User: The target is a winged helix-turn-helix transcriptional regulator from Nitrospirota, and the binder is a nanobody. Residues are numbered sequentially along each chain.
Target: MLLGRRGTMRRVSLTPQQCAKMLRLIGDNTRFRIVQTLLSREQCVGDLVRIVKTSQPHVSHHLRVLREAGLVQGIREGQRIWYRLAPAVQEHLTGTKGEALDFGCCKISFSRTALVAKS
Starting nanobody: QVQLVESGGGSVQPGESLRLSCQASGRLAKFQLMAWYRQAPGKQRELVARIISAGLTYYGDSAWGRFTISRDNTRNTVYLQMTSLNVEDTAVYYCNGQVLLNSDPGGRAEYWGRGTQVTVSS

Structure prediction before any mutation:
Amino acid sequence: MLLGRRGTMRRVSLTPQQCAKMLRLIGDNTRFRIVQTLLSREQCVGDLVRIVKTSQPHVSHHLRVLREAGLVQGIREGQRIWYRLAPAVQEHLTGTKGEALDFGCCKISFSRTALVAKS
Amino acid sequence: QVQLVESGGGSVQPGESLRLSCQASGRLAKFQLMAWYRQAPGKQRELVARIISAGLTYYGDSAWGRFTISRDNTRNTVYLQMTSLNVEDTAVYYCNGQVLLNSDPGGRAEYWGRGTQVTVSS
């Protein structure tokens, strides 16, 4: 690591039970897409609705679930709320462009492109 | 009104272990972040360990490898298991918690316990 003191400030691997809980948390179709979108930058709810292509109440519900779990943070700037991965979660980002979350017992890799893929 | 109450502190000799507890008067599940801090005489308060609701944990340099933070929502308690204690671990240990505000998605309420003393001496 680059910093001695910060280089030893490390996350502990999740237990299998904790990993199962994390996977259920992120494994929802909408929450997965929200997390994927937030990997690269913060977004307001309107942008998330447009990118994830579902209703605003649905996006807002899943943002609340992610916020209550501590995975996502809301930041008020004026009349807008910007959402980003919480700093604590950002420390688990790995890969050349931060395209994966590494929890020790499992690693979730995301596509860097938020695709409107045929599915 | 949420209260955080620490317990489990005491005097031990170098190399021994202690387990600190922090009990919340409300539902612990409401806290998206819980942490232990410590303050030694003449030093600034420093982060020891932190756990978010999703289970991710983080440790300060002095705690990594020796201390373990955990939470038990059914008992409304956060723990700090400390092993291989040394004299530099002598401090008041504080429980800290953050709760999201319902009225402000960008806001949080922060709560602190009164602290529990840990003394490590030969």
């Amino acid at each position: 690591m680059l910093l001695g003191r910060r280089g030893t400030m490390r996350r502990v691997s999740l237990t299998p039970q904790q990993c199962a809980k994390m996977l259920r948390l992120i494994g929802d179709n909408t929450r997965f897409r929200i997390v994927q979108t937030l990997l690269s930058r913060e977004q307001c709810v309107g942008d998330l609705v447009r990118i994830v292509k579902t209703s605003q109440p649905h996006v807002s519900h899943h943002l609340r679930v992610l916020r209550e779990a501590g995975l996502v943070q809301g930041i008020r700037e004026g009349q807008r709320i910007w959402y980003r991965l919480a700093p604590a979660v950002q420390e688990h980002l790995t890969g050349t462009k931060g395209e994966a979350l590494d929890f020790g017992c499992c690693k979730i890799s995301f596509s860097r492109t938020a695709l409107v893929a045929k599915s | 009104q949420v209260q955080l109450v620490e317990s489990g502190g005491g005097s031990v000799q170098p190399g021994e272990s202690l387990r600190l507890s922090c009990q919340a008067s409300g539902r612990l599940a409401k806290f998206q972040l819980m942490a232990w801090y410590r303050q030694a005489p003449g030093k600034q308060r420093e982060l020891v360990a932190r756990i978010i609701s999703a289970g991710l944990t983080y440790y300060g340099d002095s705690a990594w490898g020796r201390f373990t933070i955990s939470r038990d929502n059914t008992r409304n308690t956060v723990y700090l298991q400390m092993t291989s204690l040394n004299v530099e671990d002598t401090a008041v240990y504080y429980c800290n918690g953050q709760v999201l505000l319902n009225s402000d998605p960008g806001g949080r309420a922060e709560y602190w316990g009164r602290g529990t003393q840990v003394t490590v001496s030969s």
Each effect on binding here is a computed judgement, drawn from how a structure prediction model rated the modelled interface, and nothing has been measured. With the starting nanobody as the incumbent, characterise the predicted binding outcome of step 1, phenylalanine in place of Pro105.

Expert: Impaired binding, by prediction, so the starting nanobody remains the incumbent. Pro105 is in CDR3, where its backbone hydrogen-bonds to the target's Arg67. With phenylalanine there, the model no longer places the residue reliably against the target. The likely reason is size: a compact proline seems to suit this spot better than a large aromatic ring.

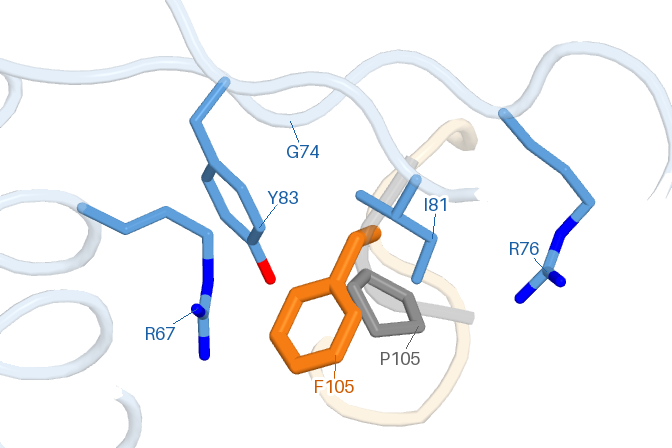
Phenylalanine (orange) in place of the binder's Pro105 (gray), with the target's Arg67, Gly74, Arg76, Ile81 and Tyr83 in blue. Here and below, any dashes link polar atoms that lie close in one sampled model; the text goes by what most predictions agree on, which may be fewer bonds.

User: Step 2 pairs two CDR2 mutations, valine in place of Ile52 and glutamate in place of Tyr58. What's their likely effect?

Expert: Likely a gain in predicted binding, and the pair is carried forward as the new incumbent. Ile52 packs on the target's Gly70, and the slightly smaller Val52 still does. Tyr58 gives up more: its side chain hydrogen-bonds to the backbone of the target's Ala88 and to His92, and it also packs on Ala88 and Glu91. Glu58 loses all that and sits near Glu91, a like charge. Leu56 does pick up Ala88, but these contacts don't really explain the predicted gain, and the two mutations aren't separated.

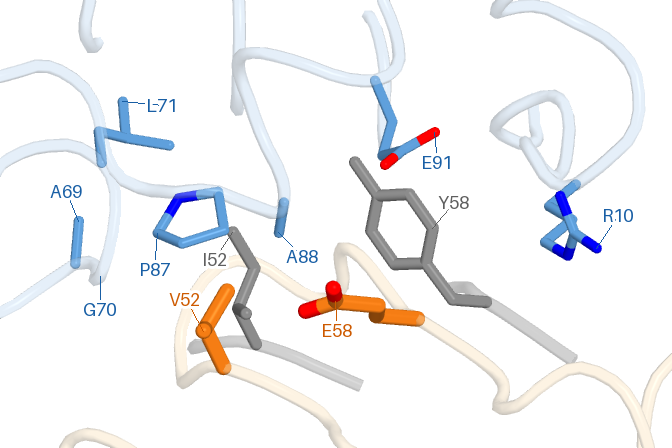
Valine in place of Ile52 and glutamate in place of Tyr58, near the target's Arg10, Ala69, Gly70, Leu71, Pro87, Ala88 and Glu91.

User: Step 3 puts phenylalanine in place of Tyr59 and aspartate in place of Asn102. Is this variant predicted to weaken or strengthen the association of the binder with the target?

Expert: It strengthens it, according to the prediction, and both mutations join the incumbent. In CDR2, Phe59 packs on the target's Val12 just as Tyr59 did, so the hydroxyl seems to add no contact. In CDR3, Asn102 has no lasting contact with the target, whereas Asp102 forms a salt bridge with Arg64. That new pairing of opposite charges probably helps, though the step doesn't test it apart from Phe59.

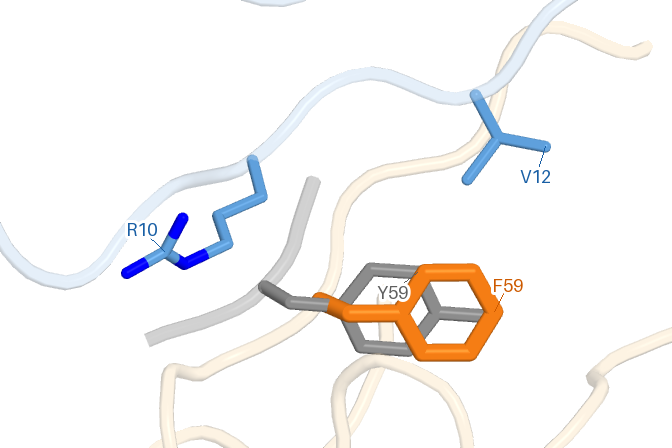
Phenylalanine in place of Tyr59, beside the target's Arg10 and Val12.

User: Step 4 returns to CDR3, with glutamate in place of Pro105. Is this variant worth synthesizing if my goal is a design with tighter predicted binding?

Expert: No, it is predicted to bind much worse, and the incumbent stays as it is. Pro105 again starts with its backbone hydrogen bond to the target's Arg67, and Glu105 has no reliably modelled contact. An acid near arginines might sound attractive, so charge doesn't explain the loss. More likely, the site misses proline's compact shape.

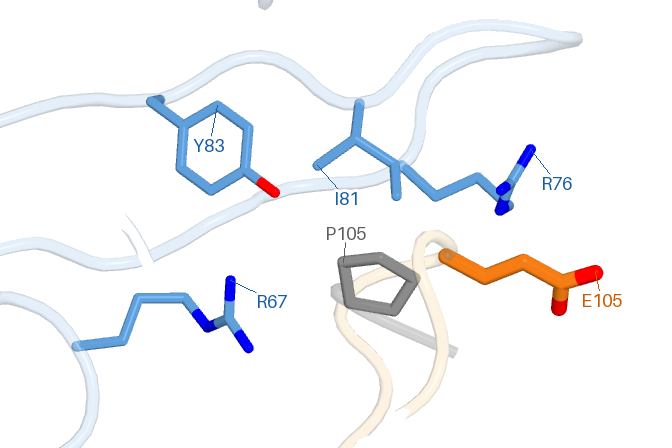
Glutamate in place of Pro105, near the target's Arg67, Arg76, Ile81 and Tyr83.

User: Step 5 uses glutamine twice, in place of Gly55 and in place of Asp104. Is it predicted to weaken the interaction between the binder and the target?

Expert: Yes, the predicted interaction is far weaker, and neither mutation is kept. Gly55, in CDR2, only grazes the target's Leu14 and Gln18. Asp104, in CDR3, holds a salt bridge with Arg76. Neither glutamine is placed with any confidence. Glutamine is neutral and can't replace that salt bridge, which may account for part of the loss, but the share due to position 55 is unknown.

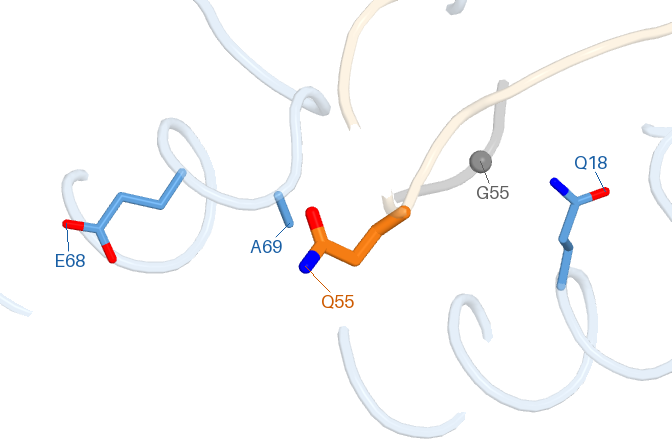
Glutamine in place of Gly55, near the target's Gln18, Glu68 and Ala69.

User: Characterise the predicted binding outcome of step 6, which has methionine in place of Ala54 and phenylalanine in place of Leu100.

Expert: Impaired binding is predicted, and the incumbent is unchanged. Ala54, in CDR2, pairs backbone to backbone with the target's Ala69 and packs on Ala69 and Leu71. Met54 reaches Lys21, Met22 and Leu71 but loses the backbone pairing. In CDR3, Phe100 keeps Leu100's packing on Arg67 and loses Glu68. Ser53 gains side-chain hydrogen bonds to the backbones of Glu68 and Ala69, while Pro105 loses its bond to Arg67. Bulkier side chains may be shifting the loops, though the blame can't be divided between them.

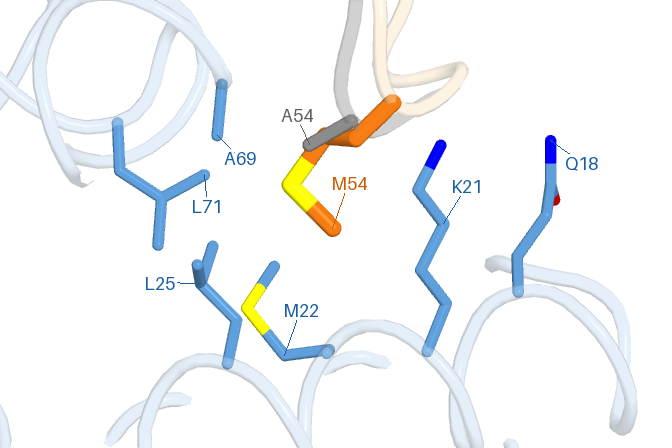
Methionine in place of Ala54, near the target's Gln18, Lys21, Met22, Leu25, Ala69 and Leu71.

User: Step 7 is a single mutation in CDR2, leucine in place of Arg50. What's the likely effect?

Expert: Likely a gain in predicted binding, so Leu50 enters the incumbent. It's a curious one, because neither Arg50 nor Leu50 has a lasting contact with the target. The one recorded difference is that Glu58 no longer sits close to the target's Glu91. Easing that repulsion may help, but the contacts give only a thin explanation.

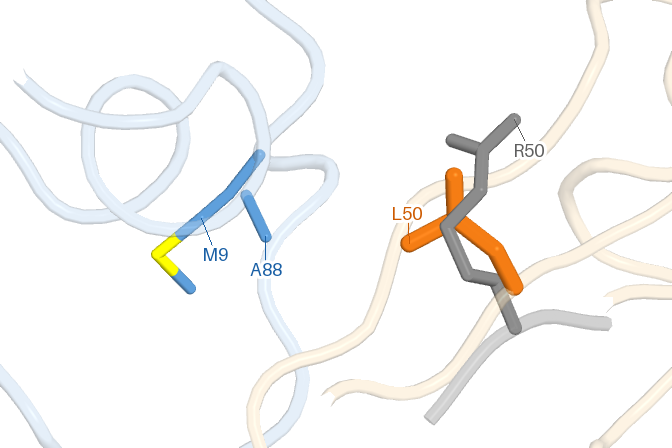
Leucine in place of Arg50, with the target's Met9 and Ala88.

User: Step 8 combines arginine in place of Ser53 with glutamate in place of Pro105. Is this variant predicted to weaken or strengthen the association of the binder with the target?

Expert: It weakens it, and by a wide margin in the prediction, so the incumbent holds. Ser53 packs on the target's Ala69, and its backbone hydrogen-bonds to Lys21. Neither Arg53 nor Glu105 is confidently placed. A long, positive arginine beside Lys21 looks unfavorable, but Glu105 alone already fared badly in step 4, so this step can't show what Arg53 does.

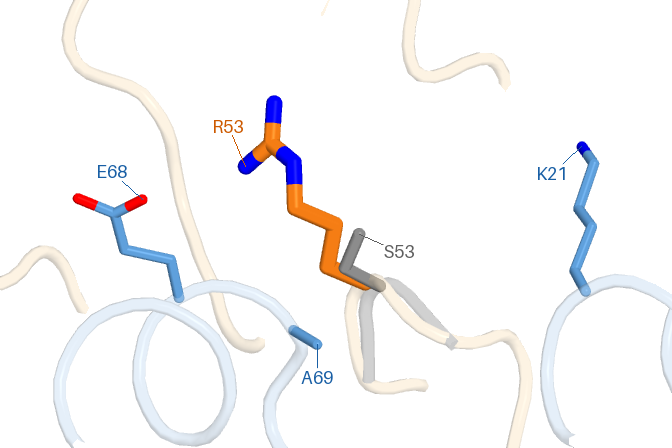
Arginine in place of Ser53, near the target's Lys21, Glu68 and Ala69.

User: Step 9 has three mutations: asparagine in place of Leu56, isoleucine in place of Leu101 and valine in place of Pro105. Is this variant worth synthesizing if I want binding that is predicted to be tighter?

Expert: No, it is predicted to bind far worse, and none of the three is kept. Leu56, in CDR2, is buried among the target's Leu14, Met22, Ala88, Val89, His92 and Phe103. Leu101 only brushes Arg64, and Pro105 has its backbone bond to Arg67. All three replacements lack dependable contacts in the model. Polar asparagine is a poor match for Leu56's mostly greasy surroundings, which is a plausible cause, though not an isolated one.

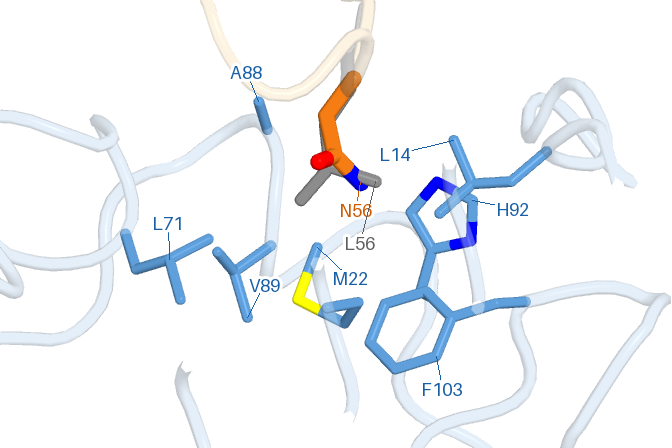
Asparagine in place of Leu56, laid onto the earlier design's pose, with the target's Leu14, Met22, Leu71, Ala88, Val89, His92 and Phe103.

User: Step 10 puts glutamate in place of Pro105 and serine in place of Arg108. Is it predicted to weaken the interaction between the binder and the target?

Expert: Yes, the interaction is predicted to be much weaker, and the incumbent stands. This time Glu105 is placed, but it makes only slight contact with the target's Arg76, Ile81 and Tyr83, and the backbone bond to Arg67 is gone. Arg108 merely grazes Gly74, and Ser108 touches nothing for long. Elsewhere, Asp104 loses its salt bridge with Arg76, Asp61 loses one with Arg10, and Phe59 loses a backbone hydrogen bond to Arg10. The new acid probably doesn't repay what the established ones lose.

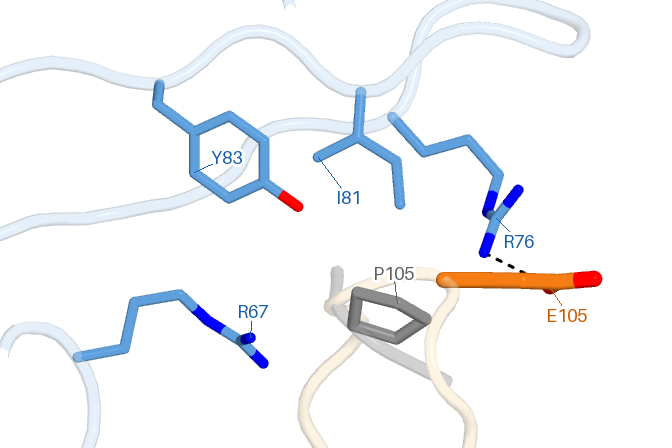
Glutamate in place of Pro105, near the target's Arg67, Arg76, Ile81 and Tyr83.

User: Characterise the predicted binding outcome of step 11, with alanine in place of Gly55 and arginine in place of Glu58.

Expert: Severely impaired binding, by prediction, with nothing carried forward. Gly55 has its faint contact with the target's Leu14 and Gln18, and Glu58 now packs on Pro87. Neither replacement is modelled with confidence. Arginine might have been expected to like nearby Glu91, so charge doesn't explain the result. Position 55 may simply lack room for a side chain, but the two mutations came together.

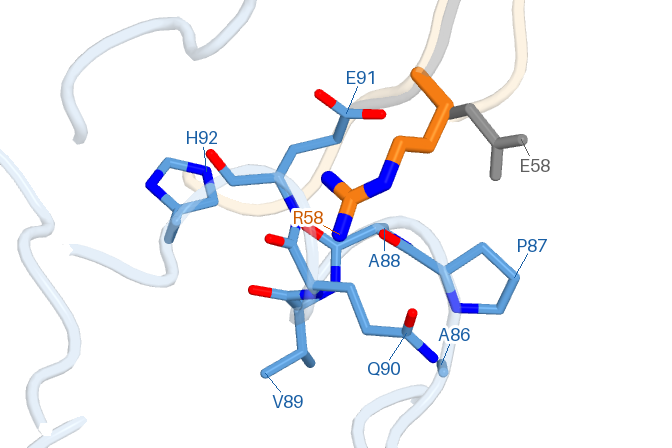
Arginine in place of Glu58, laid onto the earlier design's pose, with the target's Ala86, Pro87, Ala88, Val89, Gln90, Glu91 and His92.

User: Step 12 restores arginine in place of Leu50, and adds arginine in place of Ser53 and glutamate in place of Pro105. What's the likely effect?

Expert: Likely a large loss in predicted binding, so the incumbent keeps Leu50, Ser53 and Pro105. Leu50 has no steady contact to lose, but Ser53 has its packing on the target's Ala69 and its backbone bond to Lys21, and Pro105 its bond to Arg67. None of the replacements is reliably placed. Glu105 is probably enough to spoil the design, as in step 4, which leaves the two arginines unjudged.

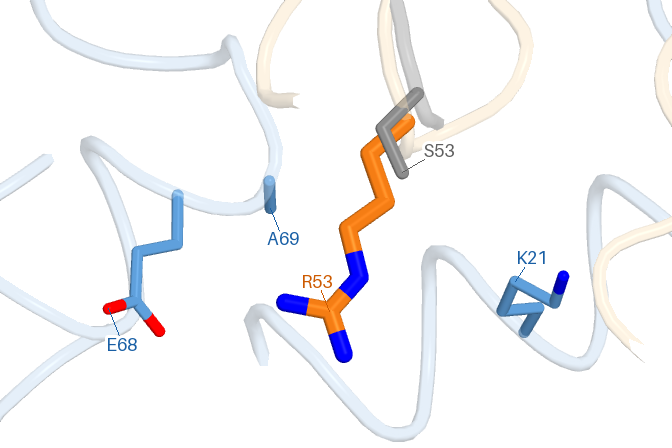
Arginine in place of Ser53, near the target's Lys21, Glu68 and Ala69.

User: Step 13 makes three small changes: alanine in place of Ser53, glutamate in place of Asp102 and alanine in place of Gly106. Is this variant predicted to weaken or strengthen the association of the binder with the target?

Expert: It strengthens it, the model predicts, and all three become part of the incumbent. Ala53 still packs on the target's Ala69, though the backbone bond to Lys21 goes. Glu102 keeps the salt bridge with Arg64. Gly106 only skims Arg67, Gly74 and Ile81, whereas Ala106 packs on Ile75 and Arg76. That small added side chain may be what helps, but the trio isn't separated.

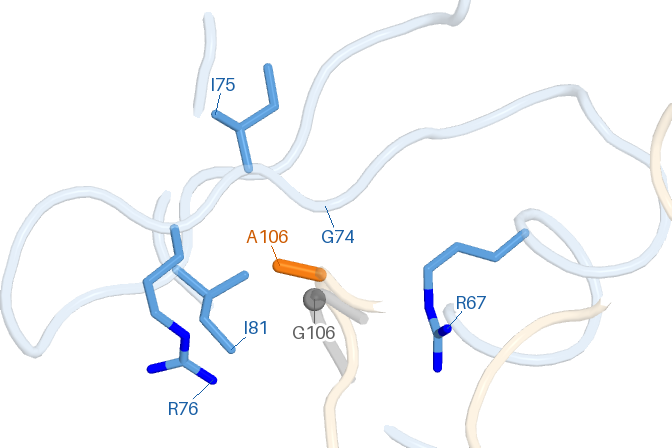
Alanine in place of Gly106, near the target's Arg67, Gly74, Ile75, Arg76 and Ile81.

User: Step 14 tries phenylalanine in place of Leu56 and valine in place of Ala106. Is this variant worth synthesizing if I'm after a gain in predicted binding?

Expert: No, it is predicted to bind far worse, and the incumbent is retained. Yet the new residues are well supplied with contacts. Phe56 keeps most of Leu56's target neighbors, swapping Ala88 for Leu71, and Val106 adds Gly74 and Ile81 to Ile75 and Arg76. Leu101 even gains a backbone hydrogen bond to Arg64. Against that, Ala54 loses Leu71 and Glu58 loses Pro87. The extra bulk may be crowding its neighbors, at one position or both.

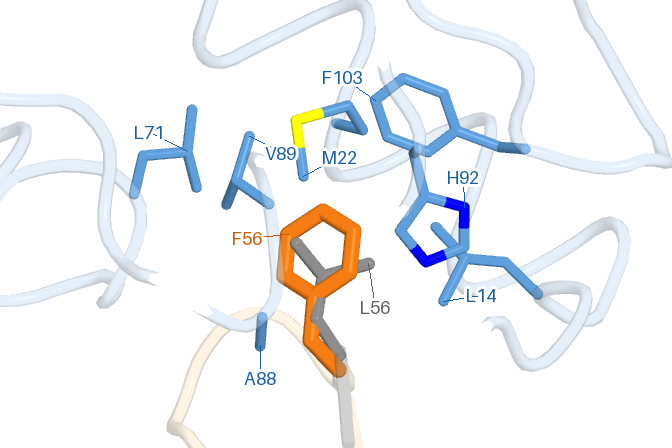
Phenylalanine in place of Leu56, near the target's Leu14, Met22, Leu71, Ala88, Val89, His92 and Phe103.

User: Step 15 changes one residue, with proline in place of Ala106. Is it predicted to weaken the interaction between the binder and the target?

Expert: Yes, the prediction is a much weaker interaction, and Ala106 stays. Pro106 packs on the target's Arg67 instead of Ile75 and Arg76. Its neighbor Pro105 gains Arg76 but loses Ile81, and Asp104 loses its salt bridge with Arg76. Proline is rigid, so it probably reshapes this stretch of CDR3 at the expense of that charge pair.

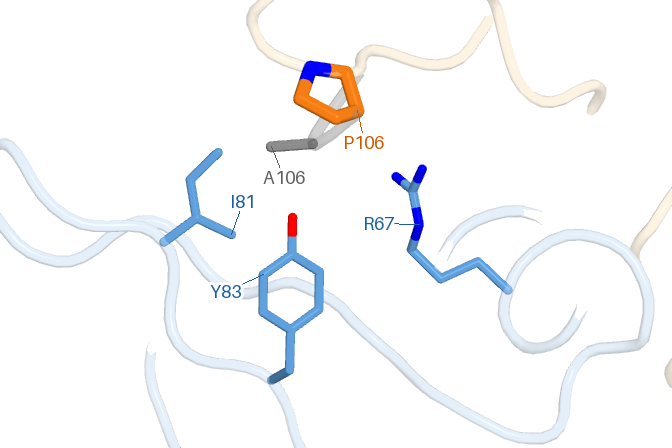
Proline in place of Ala106, with the old binder laid onto the new pose, near the target's Arg67, Ile81 and Tyr83.

User: Which design is best overall, and how does it compare with the start?

Expert: The best is the incumbent from step 13, predicted to bind far better than the starting nanobody. It carries Leu50, Val52, Ala53, Glu58, Phe59, Glu102 and Ala106.
Final nanobody: QVQLVESGGGSVQPGESLRLSCQASGRLAKFQLMAWYRQAPGKQRELVALIVAAGLTEFGDSAWGRFTISRDNTRNTVYLQMTSLNVEDTAVYYCNGQVLLESDPAGRAEYWGRGTQVTVSS

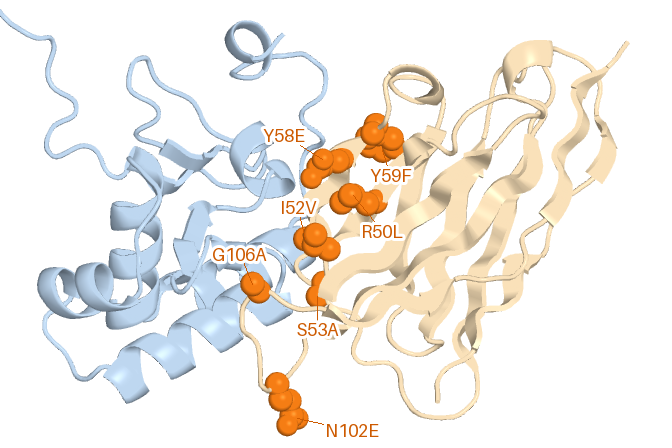
The whole final complex, target in pale blue and binder in pale orange, with the side chains that differ from the start as orange spheres.

User: So what does this target want from a binder?

Expert: The predictions favor a greasy anchor, small residues around it, and acids facing the target's arginines.

The anchor is Leu56, set among Leu14, Met22, Ala88, Val89, His92 and Phe103. Asparagine and phenylalanine both appeared there in designs predicted to be much worse, though never alone. Beside it, Val52, Ala53 and Ala54 lie against the target's Gly70, Ala69 and Leu71, where small side chains fit. Gly55 is best left alone, since both designs that changed it fared badly, again with other mutations present.

For charge, the final model pairs Asp61 with Arg10, Glu102 with Arg64 and Asp104 with Arg76. Keep an acid at each. Glu58 also belongs to the favored design, hydrogen-bonding to Ala88's backbone, though its benefit was never isolated.

In CDR3, Leu100 packs on Arg67 and Glu68. Pro105 has the firmest support: phenylalanine and glutamate were each predicted to be worse there on their own. At 106, alanine is favored and proline alone is strongly disfavored, while valine remains uncertain.

Two cautions follow. More contacts don't guarantee a better prediction, as step 14 shows, and a residue without contacts can still matter to it, as Leu50 does.